# Designing a minibinder for a Helicobacter ParA family protein

Target sequence: MQENKNDCVFIDTAGANSKEMCIAMNKADLLIIPTIPSQYDVVVLDRMLEVFNLAKENNPKLHCLILPNKISPNPFFKEIAELKEFVESAIKEKELEDVAVLETLIYERRAYKRAVIDGKSLDEFDDTKARDEFNALCAEIVAFGKTL

Starting binder: MVLVFYYDENSKIIQAFLLQYFKNFKVIVLKDPEEIEKPSDKTTYIDKSQKPSEIEKQIEKLLSQ

A model of the two together, with the target as the first chain:
Amino acid sequence: MQENKNDCVFIDTAGANSKEMCIAMNKADLLIIPTIPSQYDVVVLDRMLEVFNLAKENNPKLHCLILPNKISPNPFFKEIAELKEFVESAIKEKELEDVAVLETLIYERRAYKRAVIDGKSLDEFDDTKARDEFNALCAEIVAFGKTL
Amino acid sequence: MVLVFYYDENSKIIQAFLLQYFKNFKVIVLKDPEEIEKPSDKTTYIDKSQKPSEIEKQIEKLLSQ
């Protein structure tokens, strides 16, 4: 049955444990895992990739995209390359399929910490670079979804 | 498309930008019992302390709408 490409259901897990995450993944087309490459978040990413792999047994269409998050703007740090290497290693070790790292990056910015999420329109989001980042992120997610 | 985000503090911001790409956009929030639910036509809250089978039934019902 053909789905309406203009429809989206966004499931916000709010820190759910592995069991609840697996239930959501069983129904999903696309899993997004935001990861901070300079912290122990890679331990959480490794665990979530195990849960993803289990969910894929029940839901073979599921894809996983890793979002580089809170990236330092300092070009001396090689955080992105390190994250990509970690993900490549995990793919090989766990024999994962349909896992990729998003091209869009979310940098660490003051505007994100001060945003009033409810009640603030996108036009009132006063950091042009932050706005461009979220637009690019969403455009990339949507474009990827169309390939599925 | 059914999109699942693992926990992110920017979730509401991402929702606000993402919603512009879709004619019909719904949000399901898996929440702890003590979290405050905000009324919204687009958002449904599911208590994640329920039995897994009840959570699954509620998600399935929402996806079939």

Every structure and binding outcome here is a computed prediction, untested by experiment.

## Design 1: L3→I and N24→L

How does this variant bind compared with the template, the best design so far? It is predicted to bind more weakly, so both swaps are dropped.

In the binder's first strand, I3 keeps the leucine's backbone hydrogen bonds but trades the target's I141 for C8. In the second strand, N24 hydrogen-bonds to the target's D7 and pairs backbones with C8, whereas L24 loses both links. Leaving an aspartate without its polar partner is a plausible cost.

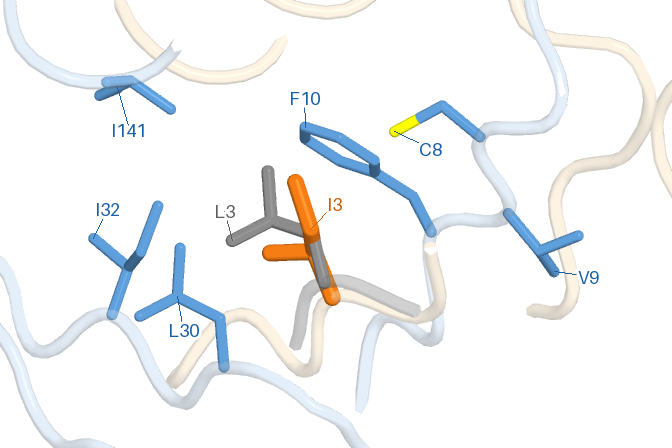
L3→I near the target's C8, F10, L30, I32 and I141, with the old side chain gray, the new one orange and target residues blue. In every panel, a dashed line is a polar contact in that particular model; the discussion ignores those that don't recur across predictions.

## Design 2: V2→T and K12→L

Would these swaps mature affinity? No, predicted affinity erodes sharply, and the template stays.

The binder's V2 rests against the target's I11, K27 and A28. Threonine keeps the backbone pairing but loses K27, and its hydroxyl may suit this greasy spot poorly. In the first helix, binder K12 has no lasting contact, and L12 only grazes the target's D12. These small changes do not fully explain so large a drop.

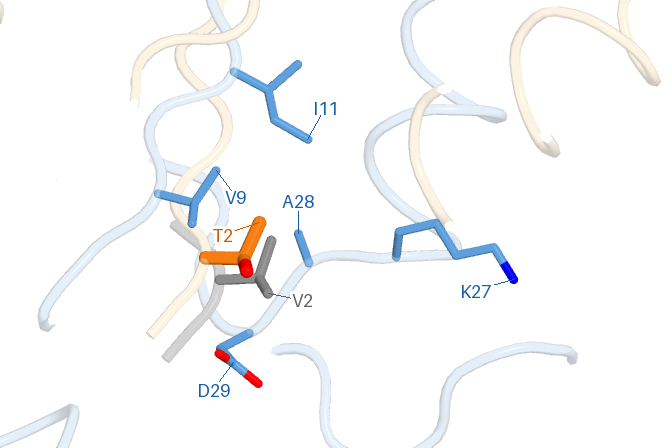
V2→T beside the target's I11, K27, A28 and D29.

## Design 3: F17→D and I55→V

Is this a gain-of-binding variant? No, it loses binding in the prediction and is set aside.

From the binder's first helix, F17 lies against the target's R131, F134, N135 and C138. Aspartate retains only F134. In the second helix, V55 still meets the target's I23, as isoleucine does. Exchanging a broad aromatic surface for a small charged group is the likelier cause.

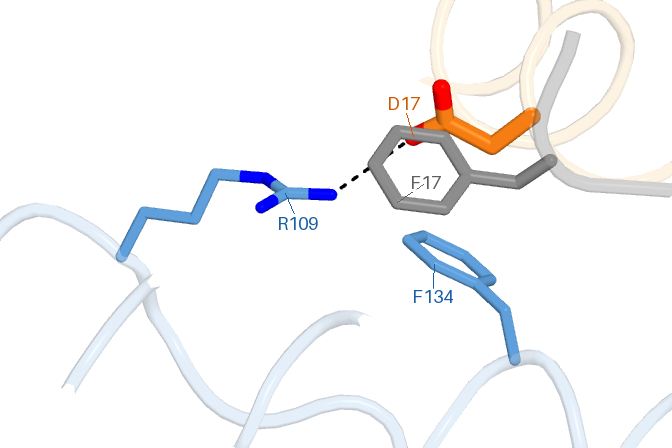
F17→D with the target's R109 and F134, the old binder superimposed on the new pose.

## Design 4: L3→I and D8→R

Which binds more strongly, this variant or the template? The variant is predicted to be stronger and becomes the template.

Binder I3 again exchanges the target's I141 for C8, and its branched shape is well suited to a strand. In the following loop, D8 touches the target's P34 and hydrogen-bonds to N69, while R8 finds no consistent partner. Elsewhere, binder F5 gains a backbone bond to the target's T13, and binder F17 reaches the target's F125. The gain may therefore be indirect, and neither swap can claim it alone.

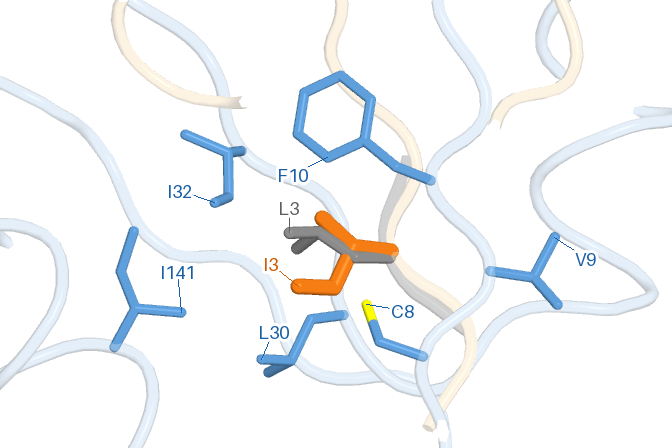
L3→I among the target's C8, F10, L30, I32 and I141.

## Design 5: L30→F and L63→A

Are these swaps harmful or helpful? Harmful, according to the prediction, so neither is kept.

In the binder's second strand, L30 touches the target's I11 and T13 and pairs backbones with D12. Phenylalanine keeps I11 and reaches E20, but loses T13 and the backbone bond, suggesting that the ring disturbs the strand. In the second helix, A63 gives up most of the leucine's contact with the target's V9 and K27.

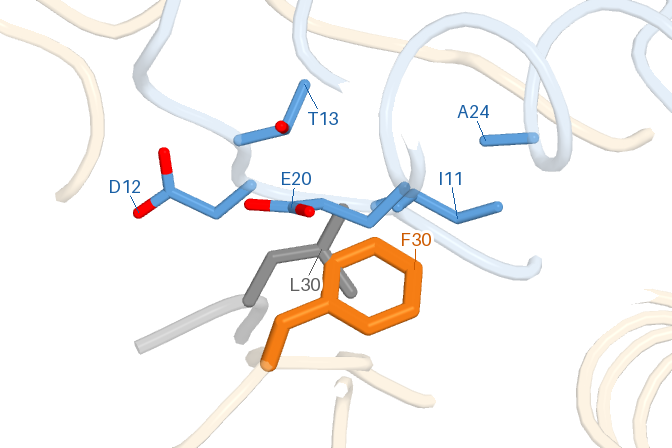
L30→F near the target's I11, D12, T13 and E20.

## Design 6: Q20→L and K23→Y

How does this pair look for binding? Poor: modelled binding deteriorates badly, and the template stands.

Binder K23, in the loop before the second strand, lies against the target's N6 and bonds to its backbone. Tyrosine only skims K5 and N6. Position 20, in the binder's first helix, hardly meets the target as either glutamine or leucine. Farther away, the salt bridge from binder E9 to the target's K70 disappears. The binder may have shifted, since the local changes explain little.

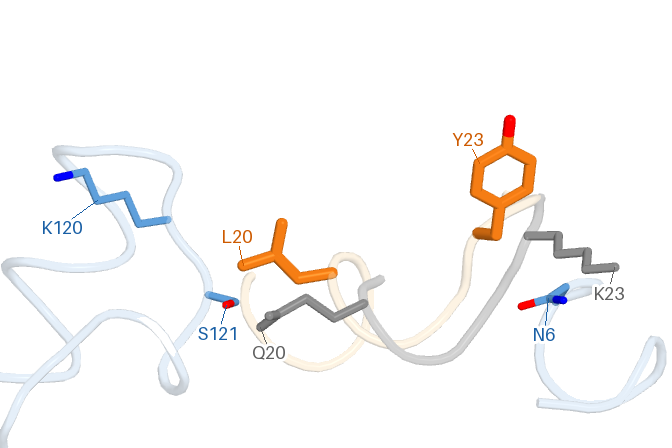
Q20→L and K23→Y with the target's N6, K120 and S121, the old binder superimposed on the new pose.

## Design 7: Q15→E and E60→K

How does this variant's binding compare with the template's? It is expected to be much weaker, and both swaps are discarded.

In the binder's first helix, Q15 touches the target's F10, whereas E15 sits against the target's D12, acid beside acid. In the second helix, E60 forms a salt bridge with the target's K27, and K60 puts a positive charge there instead. Repulsion could contribute, though the two sites need not matter equally.

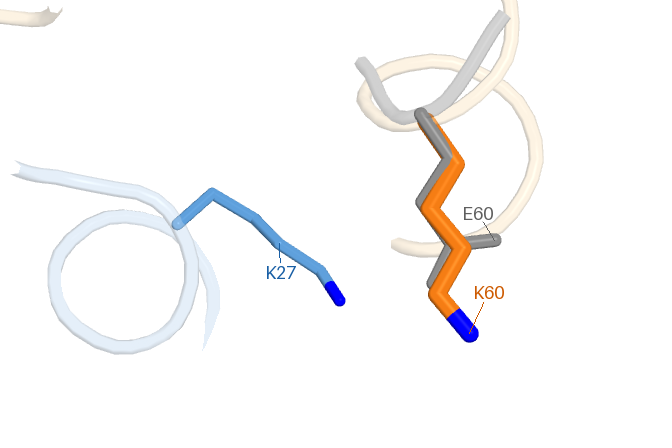
E60→K next to the target's K27.

## Design 8: F5→Y and Y6→T

Do these count as affinity-maturing changes? Yes, computed affinity improves, and this design becomes the template.

At the end of the binder's first strand, Y5 preserves the phenylalanine's packing against the target's F10, I32 and P34. Next door, the smaller T6 keeps the target's M21 and M48 but releases I33 and V44. Binder V4, Y7 and R8 now reach the target's T13, P34 and D12, respectively. Less bulk may let this stretch settle better, although the swaps are not tested separately.

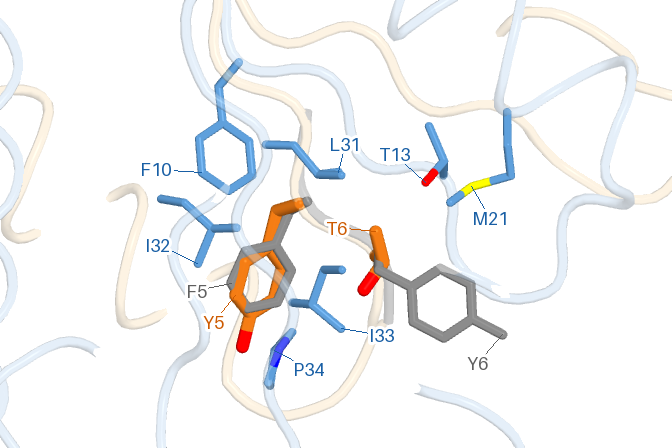
F5→Y and Y6→T near the target's F10, T13, M21, I32, I33 and P34.

## Design 9: S11→I and I28→L

Does this variant gain binding? No, it is predicted to lose binding, so the template is unchanged.

Near the start of the binder's first helix, S11 hydrogen-bonds to the target's D12. Isoleucine touches F10 and D12 but cannot supply that bond. In the second strand, I28 covers the target's V9 and I11, while leucine keeps the backbone pairing but misses V9. Either loss could be responsible.

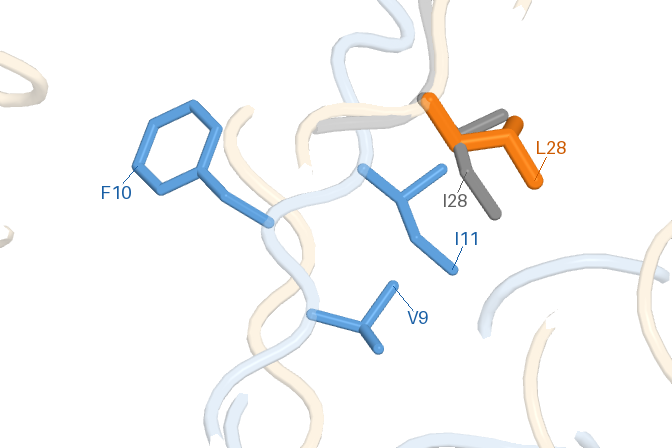
I28→L beside the target's V9, F10 and I11.

## Design 10: I28→S and K48→R

Which ranks higher for binding, the variant or the template? The template, by a wide predicted margin, so it stays.

Binder S28 still pairs backbones with the target but covers neither its V9 nor its I11. In a binder loop, K48 hydrogen-bonds to the backbone of the target's A14 and G15, and arginine exchanges those bonds for a salt bridge with E20. Both swaps at position 28 lose packing and accompany a predicted decline, which suggests that isoleucine's shape matters.

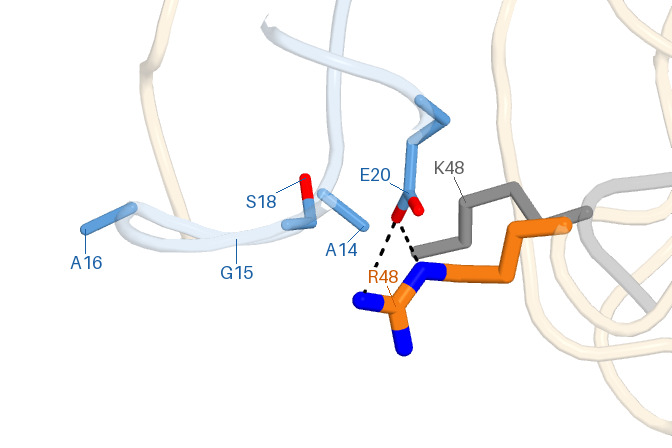
K48→R near the target's A14, G15, A16 and E20.

## Design 11: V4→L and F22→N

Is this pair helpful or harmful? The prediction is that it does serious harm, and it is dropped.

In the binder's first strand, V4 fits among the target's I11, T13, A24 and L31. The longer leucine reaches M21 and M25 but loses T13. Just after the first helix, binder F22 spans the target's N6, D7, C8 and V142, while asparagine keeps only C8. Losing the ring probably hurts, and L4 may add crowding.

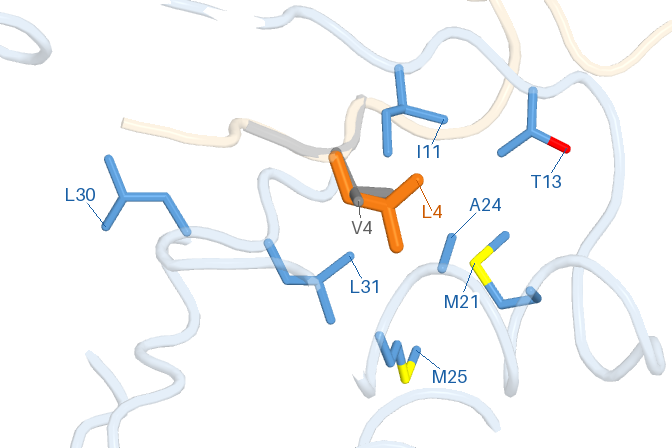
V4→L among the target's I11, T13, M21, A24, M25 and L31.

## Design 12: V2→I and K26→M

What is the outlook for binding with these swaps? Unremarkable: predicted binding is about the same, and the template is retained.

Binder I2 matches valine's contacts with the target's I11, K27 and A28, offering a similar nonpolar surface. In the second strand, M26 preserves the lysine's backbone pairing with the target's C8 and F10 and its contact with V9. The charge at this position seems dispensable.

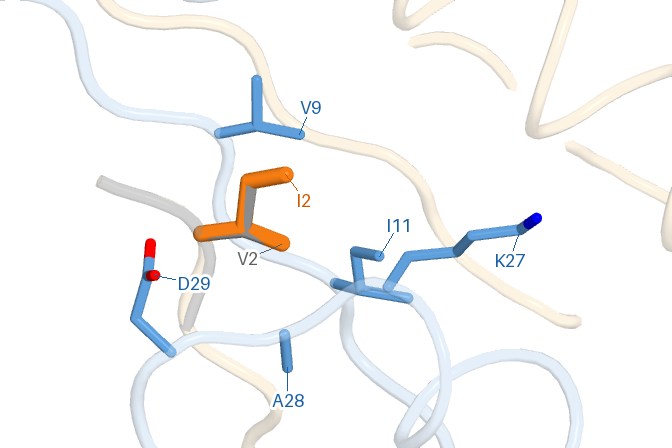
V2→I beside the target's I11, K27, A28 and D29.

## Design 13: A16→V and N24→R

How tightly does this variant bind relative to the template? About as tightly in the model, so the template stays.

Binder R24 keeps the backbone bonds to the target's N6 and C8 and replaces the hydrogen bond to D7 with a salt bridge. Unlike leucine in design 1, it still gives D7 a polar partner, which may be enough. In the first helix, binder A16 only brushes the target's L122, and valine makes no lasting contact.

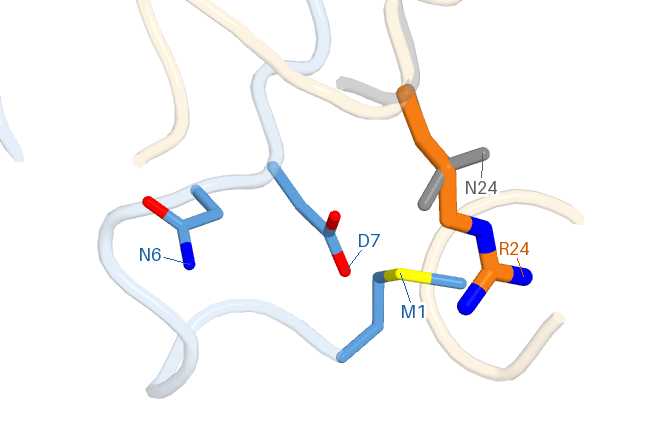
N24→R near the target's N6 and D7.

## Design 14: I13→F and L63→V

Would this pair mature affinity? No, computed affinity stays roughly flat, and the swaps are not carried forward.

In the binder's first helix, I13 touches the target's F134, and phenylalanine extends to Y112, A115, V116 and L122 as well. Meanwhile, binder V63 draws back from the target's V9 and K27, and binder E56 loses its salt bridge to K27. Gains and losses may cancel, or neither site may matter much.

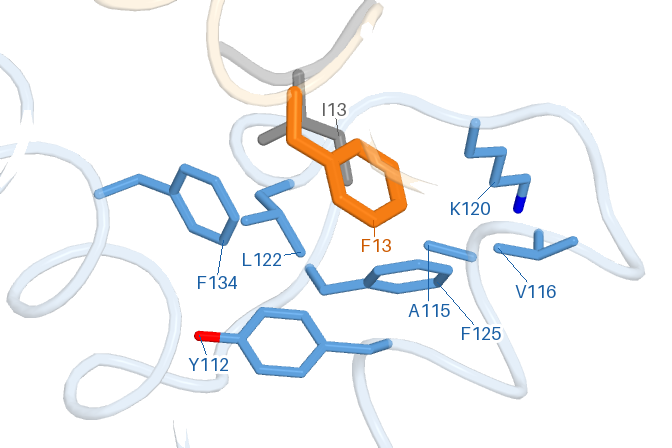
I13→F among the target's Y112, A115, V116, L122 and F134.

## Design 15: N10→D and F22→R

Should this be called a gain-of-binding variant? No, it shows a large predicted loss, and the template holds.

In the loop before the binder's first helix, D10 trades asparagine's contact with the target's F134 for a hydrogen bond to N69. Binder R22 leaves the target's D7, C8 and V142 and only grazes N6. As in design 11, a polar replacement for F22 accompanies a steep fall, pointing to the ring's importance without isolating it.

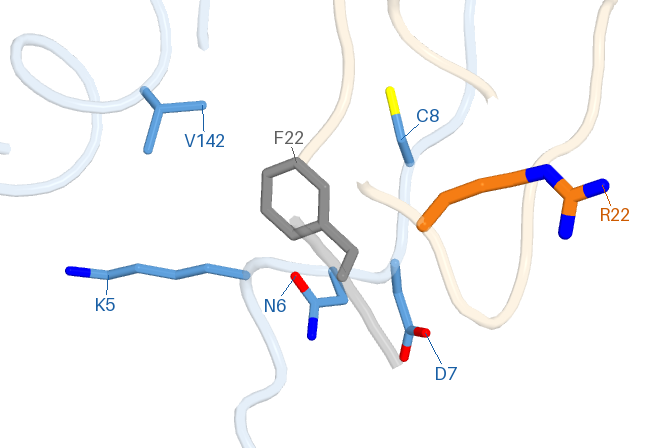
F22→R near the target's N6, D7, C8 and V142.

## Design 16: Y21→F and E60→R

Which is the stronger binder, this variant or the template? Neither: the predictions look equivalent, so the template remains.

In the binder's first helix, F21 covers the target's C138, A139 and V142 just as tyrosine does, so the hydroxyl seems unnecessary. Binder R60 loses the salt bridge and places a like charge near the target's K27, with no apparent penalty. This makes Q15→E the likelier culprit in design 7, though lysine and arginine may behave differently.

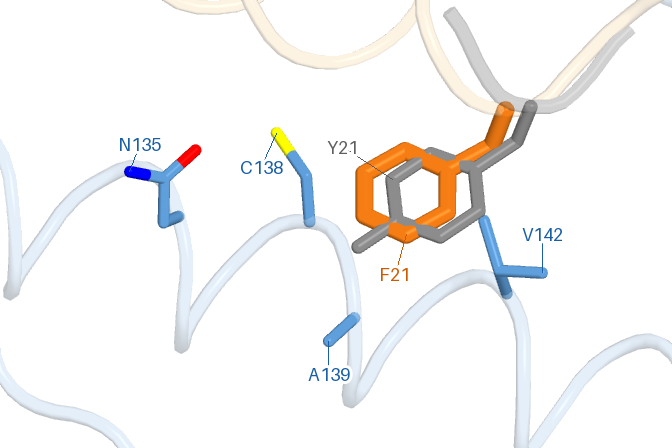
Y21→F against the target's C138, A139 and V142.

## The best design

The best design is design 8, which carries L3→I, F5→Y, Y6→T and D8→R. It is predicted to bind far better than the starting binder, with a confidently modelled interface in which binder R8 now forms a salt bridge with the target's D12.

Final binder: MVIVYTYRENSKIIQAFLLQYFKNFKVIVLKDPEEIEKPSDKTTYIDKSQKPSEIEKQIEKLLSQ

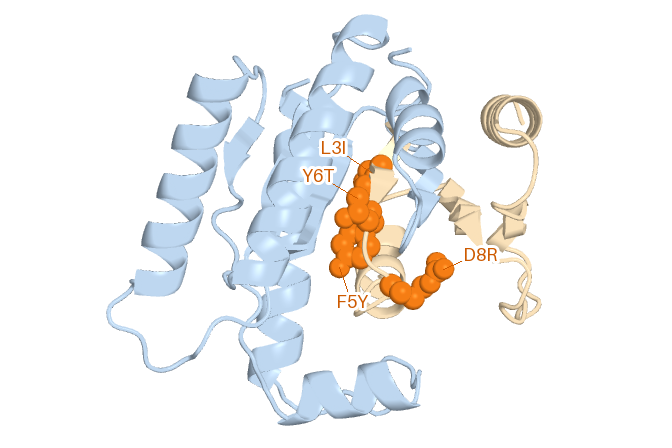
The final complex, with the target pale blue, the binder pale orange and side chains that differ from the start as orange spheres.

## What this target wants from a binder

The predictions favor two binder strands paired with the target's backbone: positions 1–6 run between its D7–T13 and D29–I32 stretches, and positions 23–30 follow N6–D12. Because the swaps come in pairs, individual preferences are inferences. The strands appear to prefer valine or isoleucine at 2, isoleucine at 3 and 28, valine at 4, an aromatic ring at 5 and leucine at 30. Threonine at 6 and arginine at 8 belong to the best combination.

The models also favor aromatic rings at binder positions 17, 21 and 22, covering the target's helix from F134 to V142. Polar partners suit the target's acids, with binder S11 facing D12 and binder N24 or R24 facing D7. Binder K48 bonds to the backbone of the target's A14–G15 loop.

The predictions argue against polar replacements at binder positions 2, 17, 22 and 28, an acid at 15, and nonpolar residues at 11 or 24. Positions 13, 16, 26, 60 and 63 look more tolerant, and extra contacts alone do not ensure better predicted binding.